Student: The target is a bacterial T9SS type A sorting domain-containing protein: NDKESRLSVYPSFVDHEVNIKGIPQTDSPTKIYIFNSSGEVLYIKEVYDNKQITVDCSGFNAGVYFVKVVSGNISMSERFIKK

The starting binder is a nanobody: EVQLVESGGGLVQPGGSLRLSCAASGFTSDDSVMYWVRQAPGKGLEWVATIDWDGSDKYYVDSVKGRFTISRDNAKKSLYLQMNSLRAEDTAVYYCARTDFSALSSDYYRPLGHYRGQGTLVTVSS

With each chain numbered sequentially, how does it sit?

Tutor: All structures and outcomes here are computed predictions, not laboratory measurements. CDR3 runs along a target strand, pairing backbones with I44 and E46. CDR2 covers target K31, Y33 and F35, while CDR1 and the framework meet the target's S37–E40 loop.

Student: Round 1 makes the change H114→I in CDR3, where histidine rests against target E40. What happens?

Tutor: The calculation has no real preference, so the start remains the current lead. The nanobody sits differently, with isoleucine just grazing target N36, S37, G39 and F66.

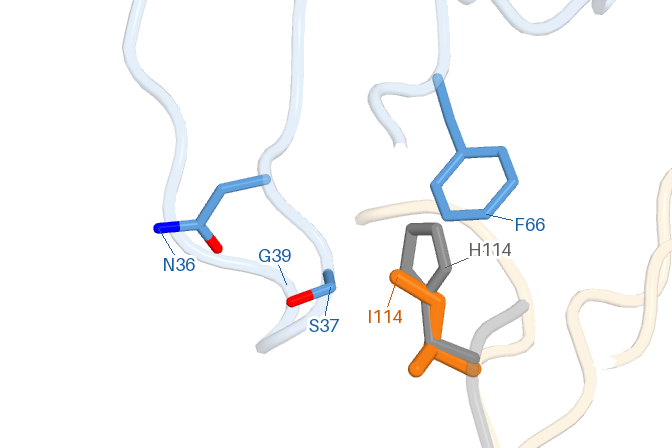
H114→I near target N36, S37, G39 and F66, with the old binder overlaid on the new pose (old side chain gray, new orange, target blue). Dashes in these pictures mark polar contacts in a single prediction; the text follows the consensus of the predictions, so the two can differ.

Student: And Y35→K, replacing the CDR1 ring against target G39 and E40?

Tutor: That is expected to be a far weaker binder. No reliable pose emerges; perhaps lysine cannot reproduce the ring's fit against the loop.

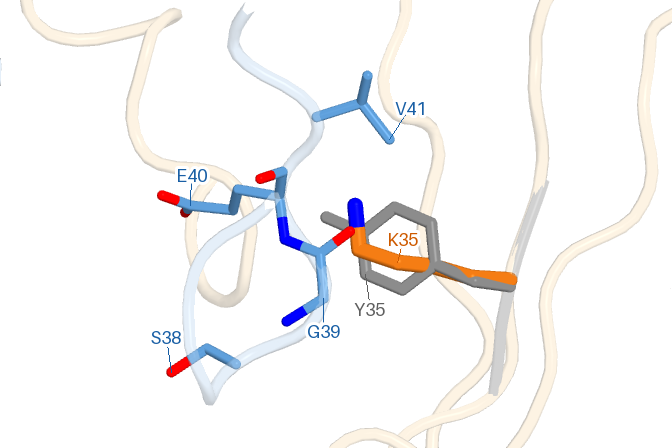
Y35→K overlaid on the earlier pose, beside target S38 through V41.

Student: Round 3 combines D52→S, L112→K and H114→F. D52 forms a salt bridge with target K31, L112 has no steady partner, and H114 meets target E40.

Tutor: The calculation heavily disfavors it. The nanobody cannot be placed confidently, and no single change can be blamed.

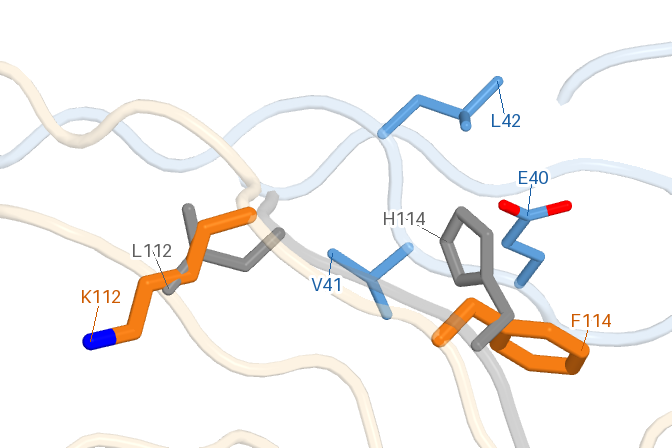
H114→F and L112→K near target E40, V41 and L42.

Student: What about D107→G? This CDR3 aspartate pairs with target K45, leans on E46 and bonds to its backbone.

Tutor: It is expected to be a stronger binder and becomes the current lead. Glycine keeps only the backbone hydrogen bond, and binder P111 leaves target L42. Glycine's flexibility may help the strands pair, outweighing the lost salt bridge.

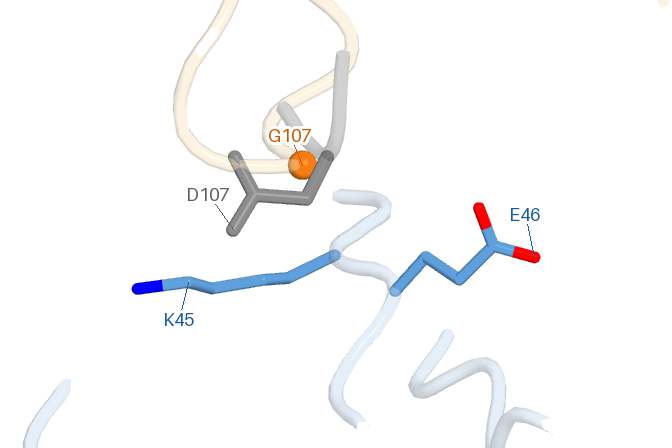
D107→G beside target K45 and E46.

Student: Round 5 tries Y59→A in CDR2, where tyrosine lies against target Y33, F35 and K68.

Tutor: Much weaker binding is expected. Alanine only brushes K68, binder V33 leaves target V41, and binder W47 loses its backbone bond to target S37. The large ring probably steadies the surrounding interface.

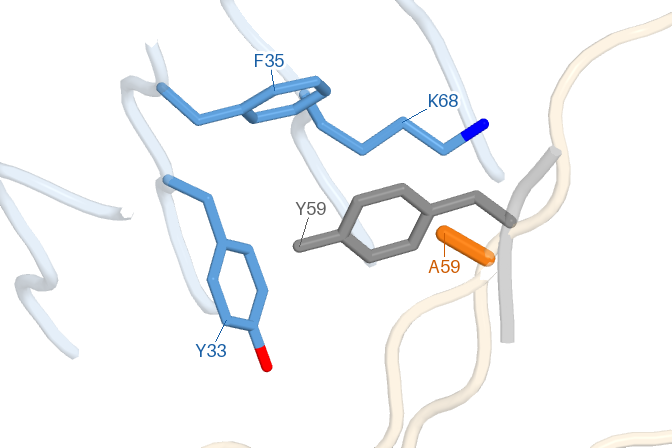
Y59→A with target Y33, F35 and K68.

Student: How does Y35→I fare, back at the ring touching target G39 and E40?

Tutor: It is strongly disfavored, with no dependable pose. Hydrophobic character alone apparently cannot replace tyrosine's flat surface.

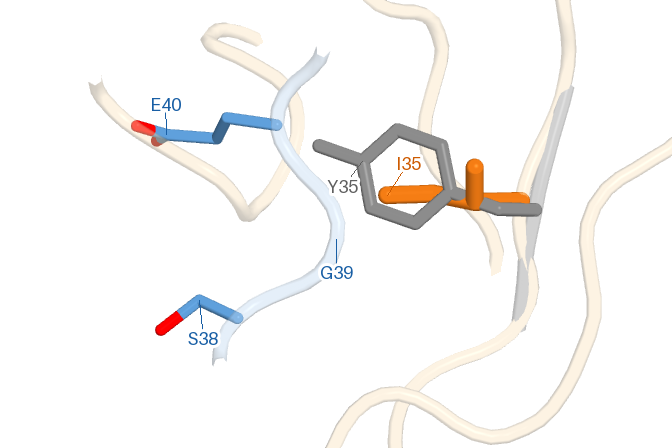
Y35→I superimposed on the earlier pose, near target S38, G39 and E40.

Student: Round 7 is D52→N. In the current lead, this CDR2 aspartate only skims target K31 and Y33.

Tutor: The calculation favors it, and it is carried forward. Asparagine hydrogen-bonds to target Y33, and binder P111 regains target L42. An amide can both donate and accept hydrogen bonds, which may suit that tyrosine.

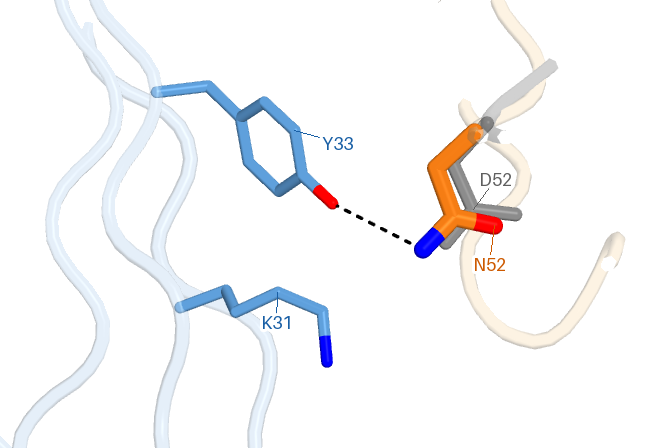
D52→N beside target K31 and Y33.

Student: What of G107→R, Y108→E and P111→A together? The old residues meet target E46, Y43 and L42, respectively.

Tutor: Predicted binding is about the same, so the current lead stays. R107 keeps the backbone bond and touches target E46 and Y48, E108 hydrogen-bonds to target Y43, and A111 bonds to target L42's backbone. Binder R110 also reaches target Y43 and D56. These added contacts do not explain the tie.

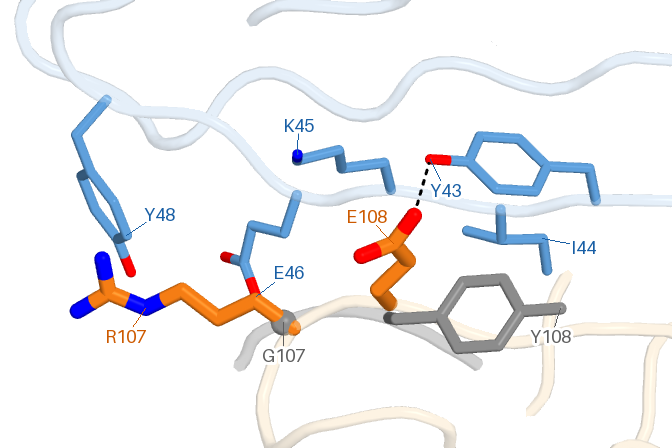
G107→R and Y108→E with target Y43, K45, E46 and Y48.

Student: Round 9 makes G107→A, at the backbone bond to target E46.

Tutor: This is expected to be a weaker binder. The bond survives, but framework L45 loses target S38. Even a methyl group may restrict a backbone shape that glycine allows.

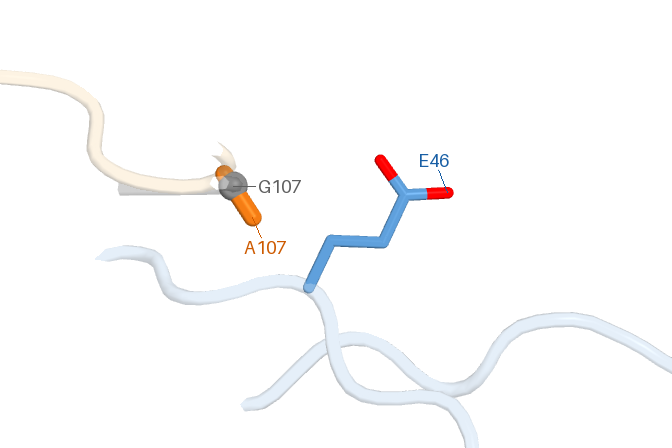
G107→A beside target E46.

Student: Round 10 brings D57→L, P111→T and H114→D. D57 in CDR2 pairs with target K31, hydrogen-bonds to Y33 and touches V70; the others contact target L42 and E40.

Tutor: It is sharply disfavored, and its placement is uncertain. Leucine cannot make aspartate's polar bonds, a plausible cause, though the other changes may contribute.

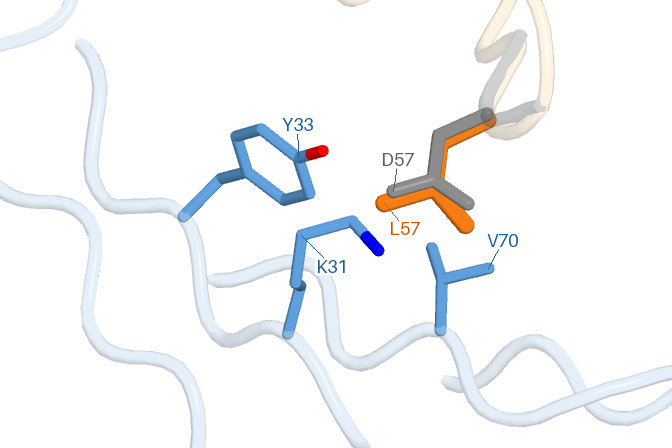
D57→L overlaid on the earlier pose, with target K31, Y33 and V70.

Student: And N52→L, D57→Q and T99→S? N52 and D57 both bond to target Y33, D57 also holds target K31, and T99 in CDR3 grazes target E40 and V41.

Tutor: The calculation disfavors the set. L52 rests on target Y33, Q57 lacks the salt bridge, and S99 brushes target I44. The pose shifts, taking binder Y35 and V37 off the target loop, while binder D31 pairs with target K31 but nears the like-charged E46. Losing CDR2's polar anchors may permit this slide.

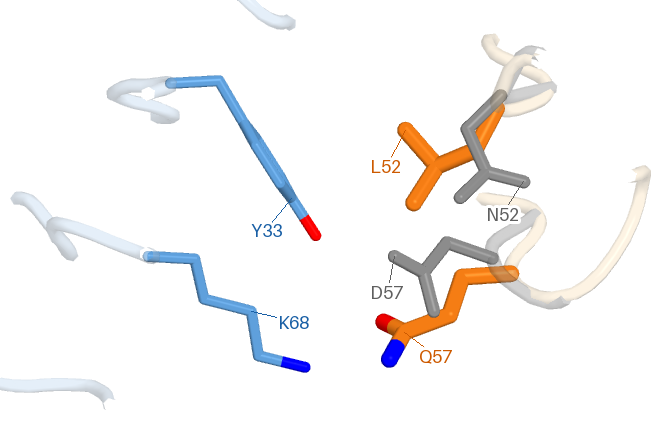
D57→Q and N52→L near target Y33 and K68, with the old binder overlaid on the new pose.

Student: Round 12 takes Y108→E alone, replacing the ring against target Y43.

Tutor: Expect a weaker binder. Glutamate hydrogen-bonds to target Y43 and touches K45, while binder V37 loses target S38. In this setting, the polar contact may not repay the lost aromatic packing.

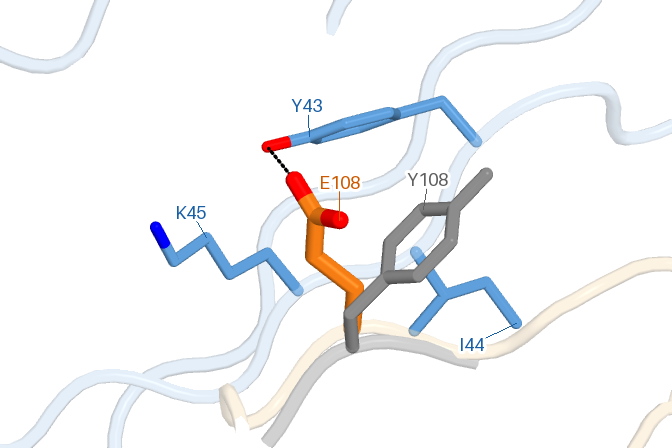
Y108→E with target Y43, I44 and K45.

Student: Suppose Y108→E comes with T99→V and G107→D? Beforehand, Y108 meets target Y43, T99 skims target E40 and V41, and G107 bonds to target E46.

Tutor: That is heavily disfavored. D107 restores the salt bridge to target K45, E108 bonds to target Y43, and V99 hardly reaches target V41. Losing glycine and placing acids side by side could both be costly.

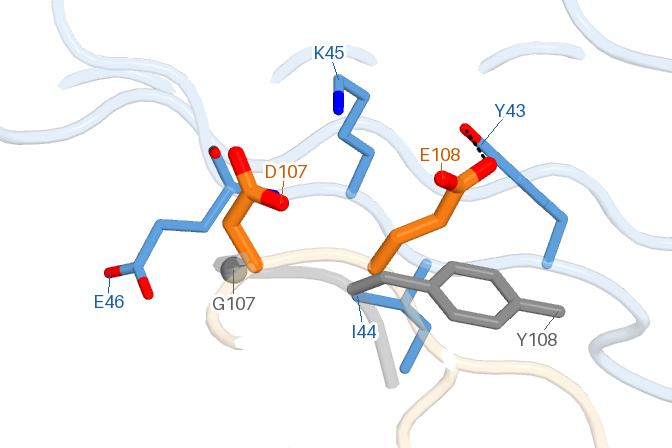
G107→D and Y108→E along target Y43 through E46.

Student: Round 14 has Y35→S, D57→M and Y59→T, at residues facing the target's loop, K31 and aromatic Y33–F35 patch, respectively.

Tutor: A far weaker binder is expected, and no convincing pose appears. Removing both rings and the salt bridge probably strips away too much support.

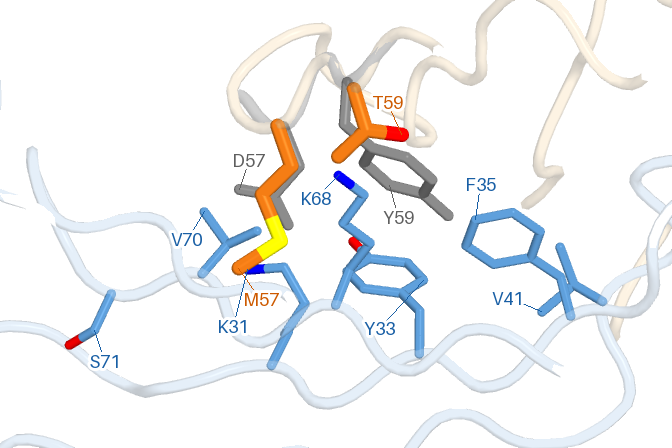
D57→M and Y59→T placed on the earlier pose, near target K31, Y33, F35 and K68.

Student: How about F101→M, Y108→E and P111→A, all in CDR3? F101 touches target V41 and I44, Y108 target Y43, and P111 target L42.

Tutor: Favored by the calculation, this becomes the current lead. M101 keeps the old partners and adds target Y43. E108 bonds to Y43 too and forms a salt bridge with target K45. A111 bonds to target L42's backbone, plausibly because alanine has the backbone NH that proline lacks. Binder R110 gains target Y43 and D56's backbone, although framework contacts with target S37 and S38 are lost. Since Y108→E alone is disfavored, the credit stays with the combination.

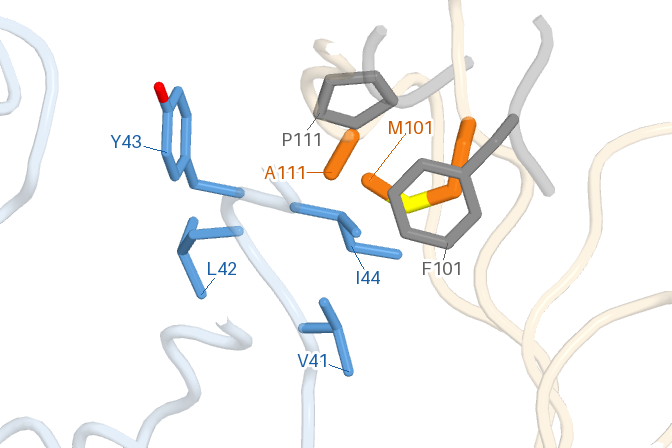
F101→M and P111→A along target V41 through I44.

Student: Round 16 tries N52→I, D57→W and R110→L. The first two bond to target Y33, D57 also to target K31, and R110 contacts target Y43 and D56.

Tutor: The calculation strongly disfavors it and gives no trustworthy pose. Hydrophobic replacements presumably forfeit the polar bonds, and tryptophan may crowd the site.

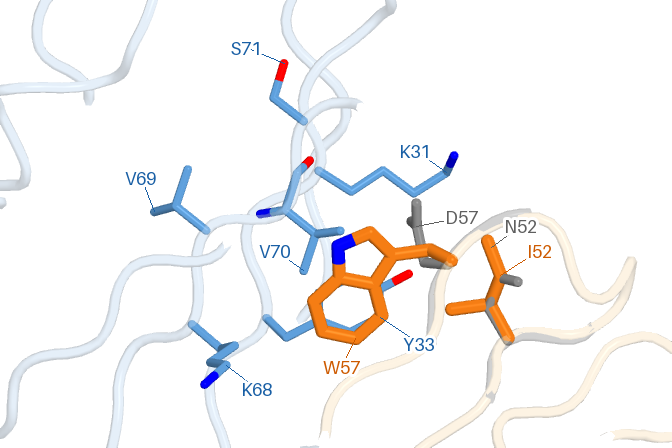
D57→W and N52→I overlaid on the earlier pose, near target K31, Y33, K68 and V70.

Student: And Y59→L, Y109→V and R110→D? Y59 covers the target's aromatic patch, Y109 pairs with target I44, and R110 reaches target Y43 and D56.

Tutor: Binding is expected to be much weaker, with the pose unresolved. Lost ring packing or an acid near target D56 might be responsible.

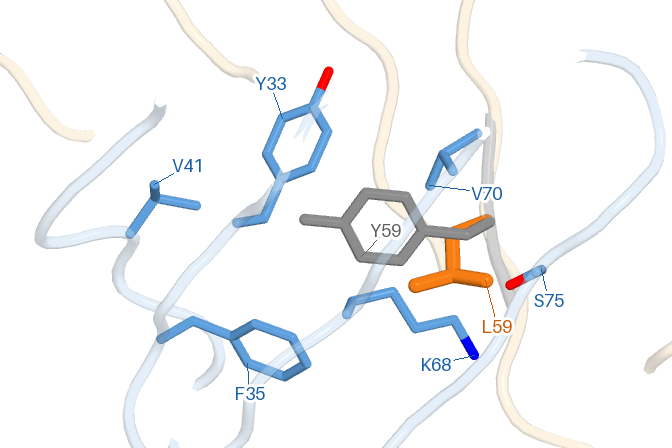
Y59→L superimposed on the earlier pose, with target Y33, F35 and K68.

Student: Round 18 is N52→L alone, where asparagine touches and hydrogen-bonds to target Y33.

Tutor: It is disfavored. Leucine lies against target K31 and Y33 without that bond, suggesting packing alone is a poorer fit here.

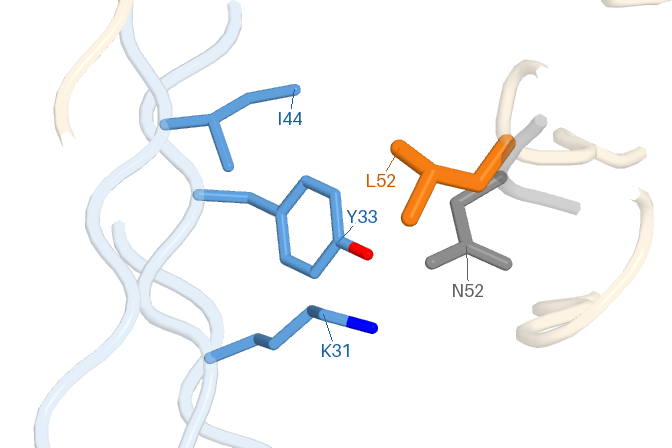
N52→L near target K31, Y33 and I44.

Student: Which design comes out best overall?

Tutor: The one from round 15, carrying D52→N, F101→M, D107→G, Y108→E and P111→A. It is expected to be a far stronger binder than the start, and its interface is confidently modelled: EVQLVESGGGLVQPGGSLRLSCAASGFTSDDSVMYWVRQAPGKGLEWVATINWDGSDKYYVDSVKGRFTISRDNAKKSLYLQMNSLRAEDTAVYYCARTDMSALSSGEYRALGHYRGQGTLVTVSS

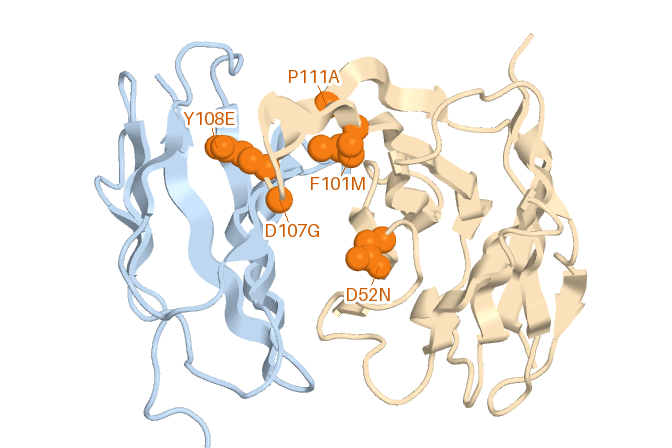
The final complex, with the target pale blue, the binder pale orange and changed side chains as orange spheres.

Student: So what does this target want from a binder?

Tutor: The predictions favor a CDR3 that pairs backbones with target L42, I44 and E46, with glycine at 107 and with M101, E108 and A111 taken together. They favor tyrosine at binder 35 against the target loop and at 59 on the aromatic patch. Near target Y33 and K31, they prefer an amide at 52 and apparently aspartate at 57, though 57 never changes alone.

They disfavor replacing those tyrosines, putting leucine at 52 or alanine at 107, and making Y108→E by itself. Extra contacts, even salt bridges, do not guarantee stronger predicted binding.